Designing a minibinder against ferric uptake regulation protein

The target was the ferric uptake regulation protein from unclassified Hyphomicrobiales.

Target sequence: MTPEKRSSALKKKAAASLLGRAERLCRDNNLRFTPMRRRVLQELATSAEPLTAYDLADRVRDEKRVAPVTVYRALEFLLEAKLIHRIVIRNAYTPCDHAPHHDHTPVFLVCTQCGTVDEIPSENFEHDLSETIAEVGFQPKSRVFEIEGECAKCHAAR

Starting binder sequence: MSKWEEDFKAFEEVFEALDEAIRTGDKKLINAYSKVYEELMKAGKEEEERGVDTMTEEELDANEQRFMDAVKAFQEQRAKDKAEKEAKQ

Predicted structure:
């Protein structure tokens, strides 16, 4: 199995796990996991890159016409359920790799060469950040870090 | 640019306007643009909840028209607000 085929198999396994988590979350909370919500989450979970709302709408239209707002409704649901994150720098969306049990500060590394986005662990960084914020008395509602740069793969290819 | 891409950009403009109003704290604009946002979200409700596979072309056309009417009304109102502001300067 080549590295590319191994990586694709891991993506499919992670996507199935995320879809399973979404189904359980909806069932446990009496929420509808509509066909559009499922399709949008599936497209995000299987993509190598974050997708814009336009990318998603274009993909789901391959079978039937869809209004732009319908894709945004599905995205709003998935964001509220914390199944996906918005990458503000790219105005794009990516699946959430973490359980929703903790206040978690997503830290995204956004490669400007290939468009790959990776989420990195933040536990120790998050602790220090929380202490600093508390020292000034600020009450955060949400935190996300987006860091642009060059991934190891693209850097090595130079 | 395709009509589809233009429609998407027009819809995204509503988000940008609401976000800007929130950042500046303009309560009148926040209220107005939030209402437009809510009306647009209602327009997509049937497509999302039923699934487009269960809808006729006529139903899909009606939803698309409702969406574009709301966006057009928003754009017209925003253009009026901008023109009024410039006239006062």
């Amino acid at each position: 199995m080549t590295p590319e085929k191994r990586s694709s198999a891991l993506k499919k396994k992670a996507a199935a796990s995320l879809l399973g988590r979404a189904e359980r979350l909806c069932r446990d909370n009496n929420l509808r996991f509509t066909p559009m919500r499922r399709r949008v989450l599936q497209e995000l979970a299987t993509s190598a890159e974050p997708l814009t709302a336009y990318d998603l709408a274009d993909r789901v239209r391959d079978e039937k016409r869809v209004a732009p707002v319908t894709v945004y409704r599905a995205l709003e649901f998935l964001l509220e359920a914390k199944l996906i994150h918005r990458i503000v720098i790219r105005n794009a969306y990516t699946p959430c790799d973490h359980a929703p049990h903790h206040d978690h500060t997503p830290v995204f590394l956004v490669c400007t060469q290939c468009g790959t986005v990776d989420e990195i662990p933040s536990e120790n960084f998050e602790h220090d950040l929380s202490e600093t914020i508390a020292e000034v008395g600020f009450q955060p509602k949400s935190r996300v870090f987006e860091i642009e740069g060059e991934c190891a793969k693209c850097h090595a290819a130079r | 640019m395709s009509k589809w891409e233009e429609d998407f950009k027009a819809f995204e403009e509503v988000f940008e306007a609401l976000d800007e109003a929130i950042r500046t704290g303009d309560k009148k604009l926040i209220n107005a643009y939030s209402k437009v946002y809510e009306e647009l979200m209602k327009a997509g409700k049937e497509e999302e909840e039923r699934g487009v596979d269960t809808m006729t072309e006529e139903e899909l056309d009606a939803n698309e028209q409702r969406f574009m009417d709301a966006v057009k009304a928003f754009q017209e109102q925003r253009a009026k607000d901008k023109a009024e502001k410039e006239a006062k300067q």

Every structure and binding outcome described here was computed rather than measured.

The first variant, F8I+E48A+L60A, was predicted to bind far worse than the starting design. Binder Phe8 had nestled among target Ala53, Tyr54, Ala57, Pro68 and Tyr72, loop residue Glu48 had formed salt bridges with target Arg37 and Arg73, and Leu60 had touched target Lys64. The variant could not be placed reliably, leaving the cost of each substitution unknown.

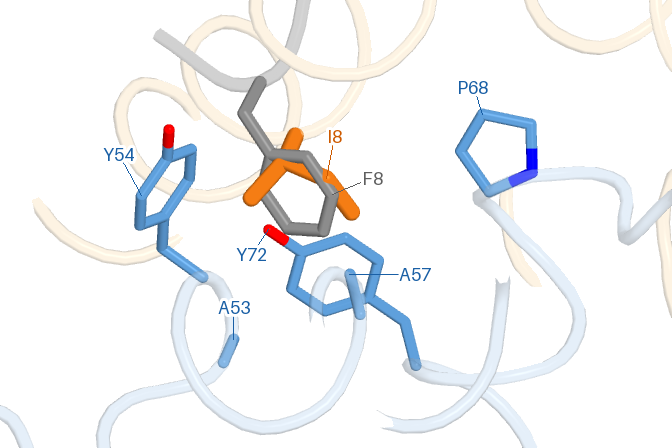
F8I beside target Tyr54, Pro68 and Tyr72, with the old side chain gray, the new one orange and target residues blue. Throughout, dashed lines are the polar contacts of just the one model drawn; the discussion ignores those that don't recur across predictions.

The model indicated that W4R+D61E weakened the interface. In the binder's first helix, Trp4 had covered a target patch including Tyr54, Ala57, Arg61 and Pro68, while Asp61 in the third helix had paired with target Arg65. No dependable structure emerged to separate the two effects.

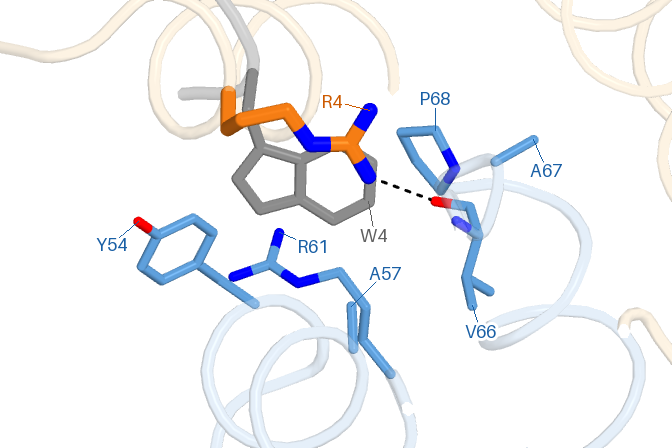
W4R beside target Tyr54, Ala57, Arg61 and Pro68.

With W4F+F8I+F11L swapped in, the design became a stronger predicted binder. These smaller first-helix residues all touched target Pro68, with Phe4 and Ile8 also meeting Tyr54, and Ile8 and Leu11 meeting Tyr72. Binder Asp7 gained contact with Pro68 as Phe67 lost it. Together, the substitutions may have let the helix settle more comfortably while staying hydrophobic. This became the best design so far.

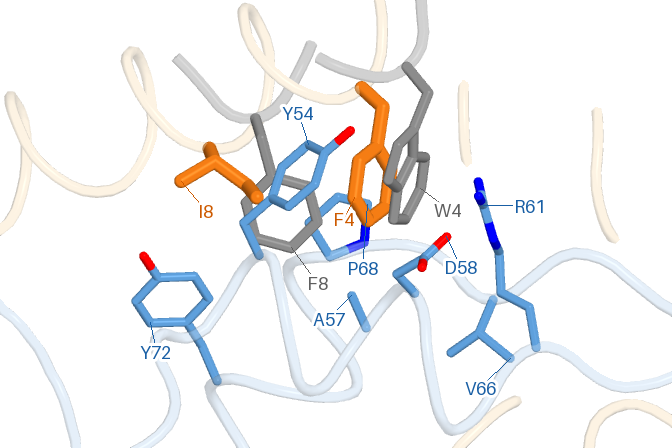
W4F and F8I beside target Tyr54, Pro68 and Tyr72.

For L40Q+K42Y+E49Q, the prediction was greatly impaired binding. Leu40 and Lys42, in the binder's second helix, had only grazed the target, whereas loop residue Glu49 had formed a salt bridge with target Arg32. Losing that charge was a plausible cause, although the variant gave no trustworthy structure.

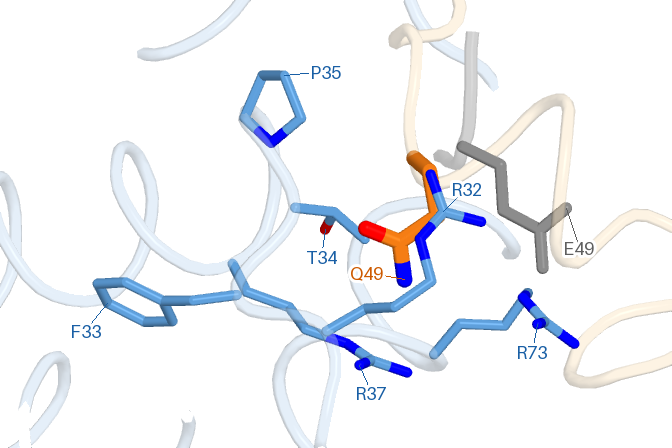
E49Q, superimposed on the earlier pose, near target Arg32, Arg37 and Arg73.

According to the model, E5H+V52I weakened the interface. Binder His5 stayed against target Tyr54 and added a hydrogen bond to Asp58. In the binder's loop, Ile52 kept its contacts with target Lys64 and Val66 and added a backbone hydrogen bond to Lys64. Target Pro68 traded binder Asp7 for Phe67, but the contacts did not clearly explain the decline.

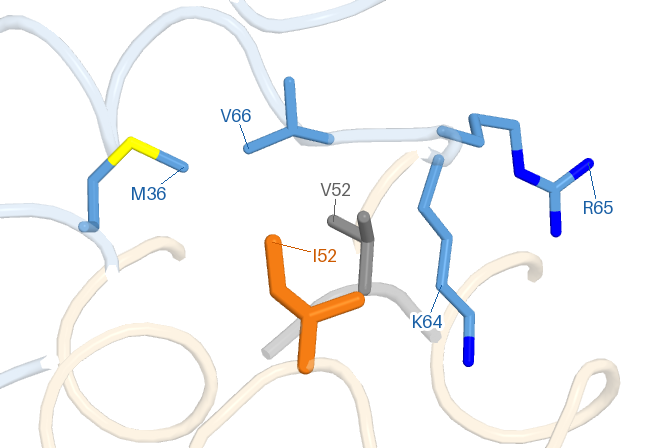
V52I beside target Lys64, Arg65 and Val66.

Introducing K42E+L60A gave a stronger predicted binder, and both substitutions were carried forward. Binder Glu42 still only brushed target Arg73, and Ala60 still touched target Arg65. Elsewhere, binder Asp53 gained a salt bridge to target Lys64 and Glu5 a hydrogen bond to target Tyr54, while backbone hydrogen bonds to Lys64 and Arg65 disappeared. Added negative charge may have suited this arginine-rich surface, though neither substitution was tested alone.

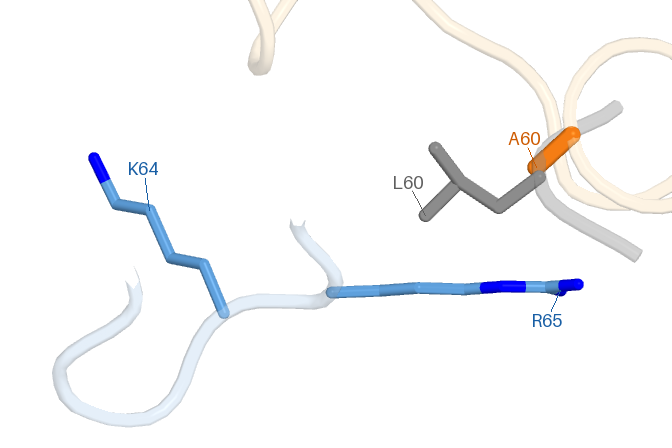
L60A beside target Lys64 and Arg65.

The computed result for L11F+E48T was severely impaired binding, with no reliable placement on the target. Binder Leu11 had fitted against target Pro68, Val69 and Tyr72, and Glu48 had paired with target Arg37 and Arg73. Short, neutral threonine could not supply those salt bridges, and the restored phenylalanine may also have fitted poorly.

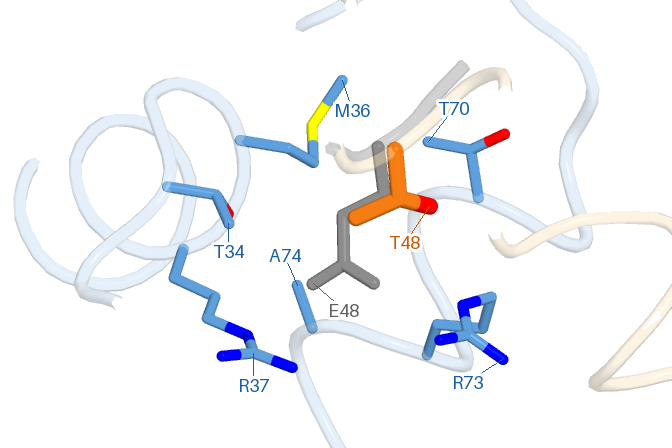
E48T, superimposed on the earlier pose, near target Arg37, Thr70 and Arg73.

The model found that F4W+V52F weakened the interface. Binder Trp4 retained most partners of Phe4 but lost target Asp58, while Phe52 additionally reached target Met36. The salt bridge from binder Asp53 to target Lys64 disappeared, as did contact between binder Met41 and target Glu76. The larger rings may have nudged the binder out of position.

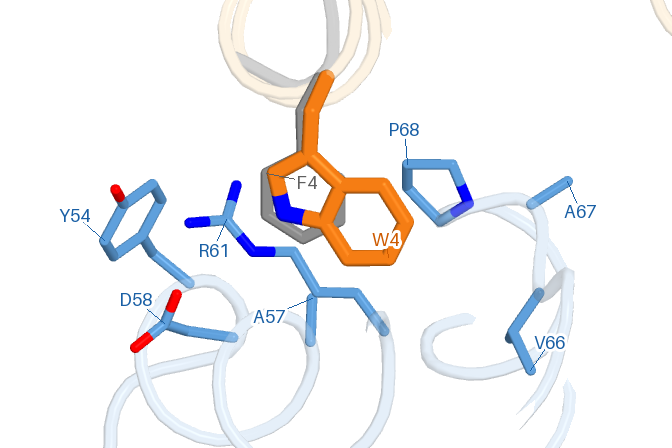
F4W beside target Tyr54, Asp58, Arg61 and Pro68.

With E47Y+E48L in place, the design ended up a much weaker predicted binder. Binder Glu47 had hydrogen-bonded to target Thr70 and the backbone of Ala67, next to the salt bridges made by Glu48. Removing both loop charges probably spoiled the match to the target's arginines, although no credible complex was available to confirm this.

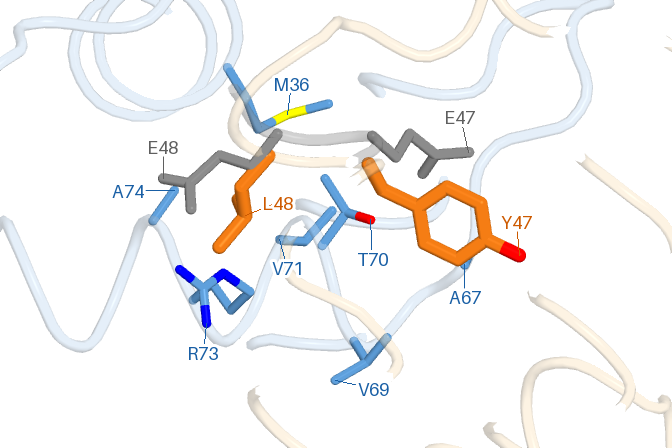
E47Y+E48L, superimposed on the earlier pose, near target Ala67, Thr70 and Arg73.

For E48Q+A60E, the model again reported greatly impaired binding and an uncertain placement. Glutamine preserved the size of binder Glu48 but removed its charge, while Glu60 put a seemingly compatible acid where alanine had touched target Arg65. This pointed toward the charge at position 48, without isolating it.

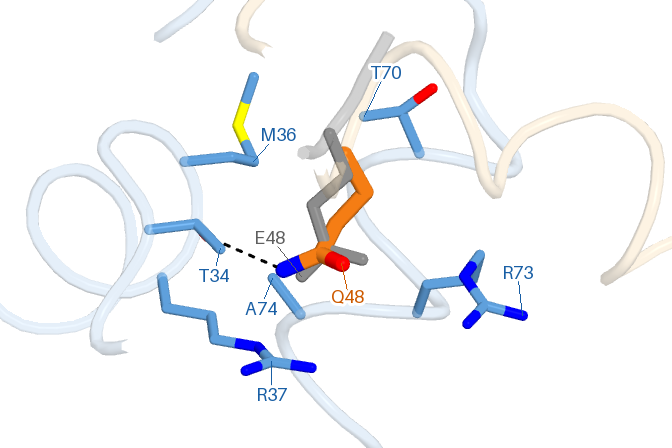
E48Q beside target Arg37, Thr70 and Arg73.

The model indicated that L40V+E47D weakened the interface. Binder Val40, like leucine, only skimmed target Val69. Asp47 still touched target Thr70 but lost the hydrogen bonds to Thr70 and Ala67, and binder Glu5 lost its bond to target Tyr54. The shorter acid may have been left at the interface without adequate partners.

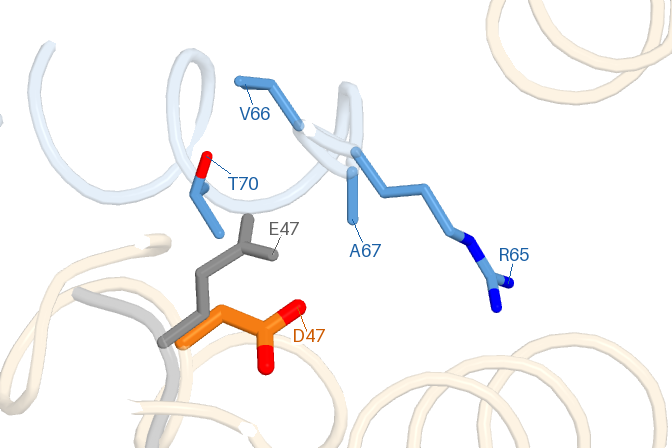
E47D beside target Ala67 and Thr70.

Swapping in M41W+E47F+V52W produced a far weaker predicted binder. Met41, in the binder's second helix, had lain against target Tyr72, Arg73 and Glu76, while Glu47 had bonded to target Thr70 and Val52 had met target Lys64 and Val66. Three bulky rings may have crowded these sites, but their arrangement could not be established.

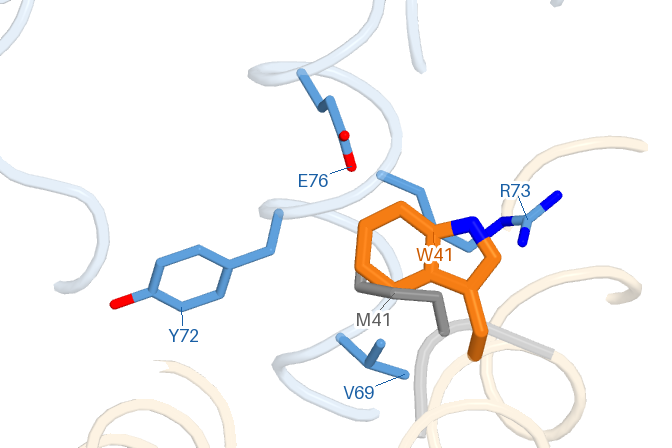
M41W beside target Tyr72, Arg73 and Glu76.

The prediction for E47P+A73K was improved binding, making this the best design so far. Neither binder Pro47 nor third-helix Lys73 made a persistent target contact. Instead, the backbone of binder Gly44 took over hydrogen bonding to target Thr70, and Glu46 gained a bond to target Thr34. Binder Glu48 now rested against target Thr34 and Pro35, with Glu49 supplying the salt bridges to Arg37 and Arg73. Proline restricts backbone geometry and may have reorganized the loop, although a contribution from Lys73 could not be excluded.

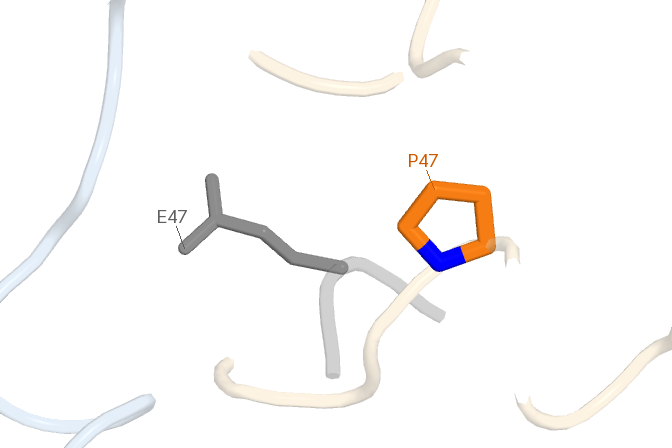
E47P, with the old binder superimposed on the new pose and no target residue close enough to draw.

According to the model, E5D+E12L+E64F weakened the interface greatly. Binder Leu12 still touched target Tyr72 but could not hydrogen-bond to it as glutamate had. Asp5 gained a bond to target Tyr54 and Phe64 reached target Ala67, yet binder Asp7, Tyr37 and Glu49 lost packing against target Pro68, Glu76 and Arg73, respectively. These scattered losses apparently outweighed the gains.

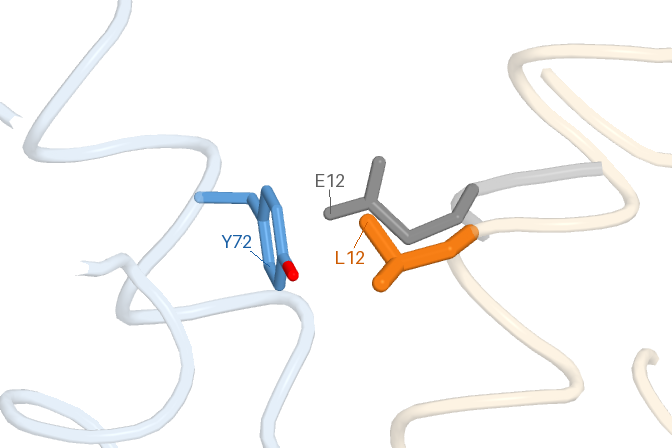
E12L beside target Tyr72.

With E12R+E46K introduced, the design became a much weaker predicted binder and lacked a well-defined complex. Binder Glu12 had hydrogen-bonded to target Tyr72, and Glu46 to target Thr34 and the backbone of Met36. Both reversals replaced hydrogen-bond acceptors with positive groups, probably a poor match for this basic surface.

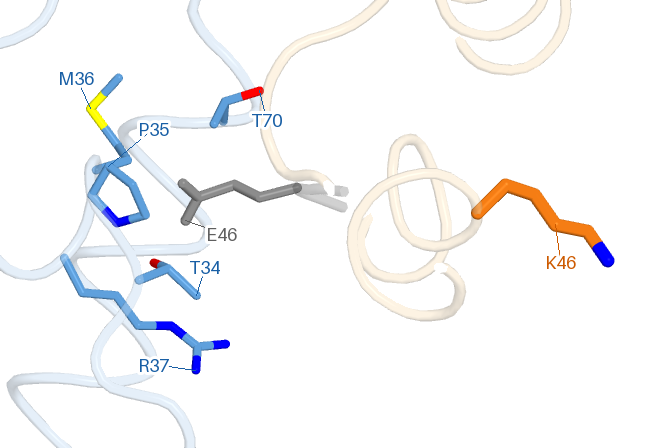
E46K, superimposed on the earlier pose, near target Thr34, Met36 and Arg37.

For F4R+L11I+M41L, predicted binding was essentially unaltered, and the substitutions were not retained. Binder Arg4 gave up much of phenylalanine's packing but still touched target Pro68 and bonded to the backbone of Ala57. Ile11 kept leucine's partners, and Leu41 added contacts with target Tyr72 and Glu76. Gains and losses may have cancelled.

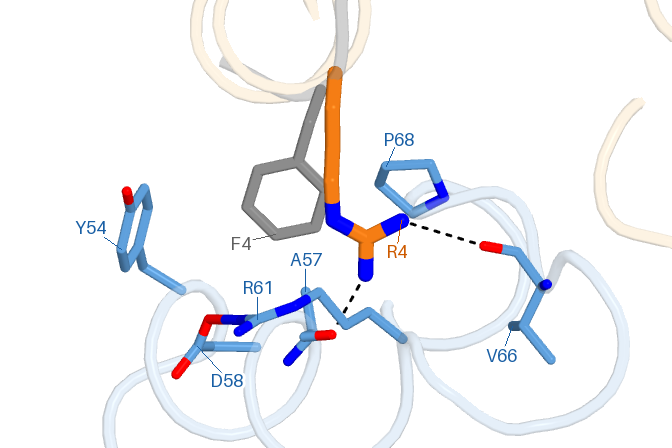
F4R beside target Tyr54, Ala57 and Pro68.

The best design overall carried W4F+F8I+F11L+K42E+E47P+L60A+A73K. Its interface was modelled with confidence, and it was predicted to bind far better than the starting design.

Final binder sequence: MSKFEEDIKALEEVFEALDEAIRTGDKKLINAYSKVYEELMEAGKEPEERGVDTMTEEEADANEQRFMDAVKKFQEQRAKDKAEKEAKQ

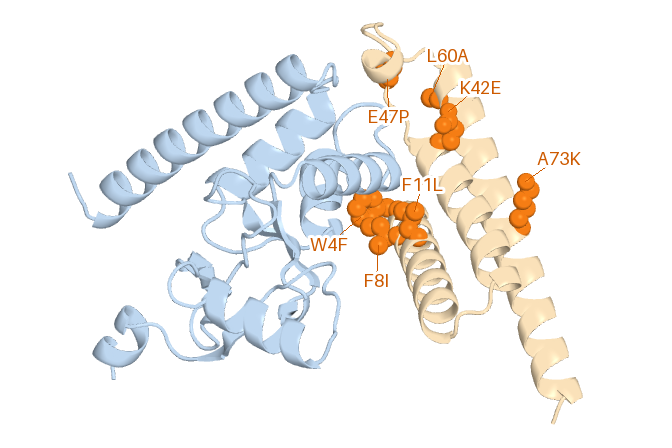
The final complex, with the target pale blue, the binder pale orange and side chains that differ from the start shown as orange spheres.

The predictions favored moderately sized hydrophobic residues at binder positions 4, 8 and 11, covering target Tyr54, Pro68, Val69 and Tyr72. Phenylalanine, isoleucine and leucine served well together, although one combination tolerated Arg4. Around this patch, the best design kept hydrogen bonds from binder Glu12 to target Tyr72 and from Tyr37 to target Glu76, and paired binder Glu57 and Asp61 with target Arg65.

They also favored an acidic binder loop, with glutamates at 46, 48 and 49 facing target Thr34, Arg37 and Arg73, and proline at 47 in the best combination. Because substitutions always came in groups, the changes to avoid were inferred from patterns: neutralizing or reversing the acids at binder positions 12, 46, 48 and 49, enlarging Val52, or placing aromatic rings at 41 and 47 all accompanied weaker predicted binding.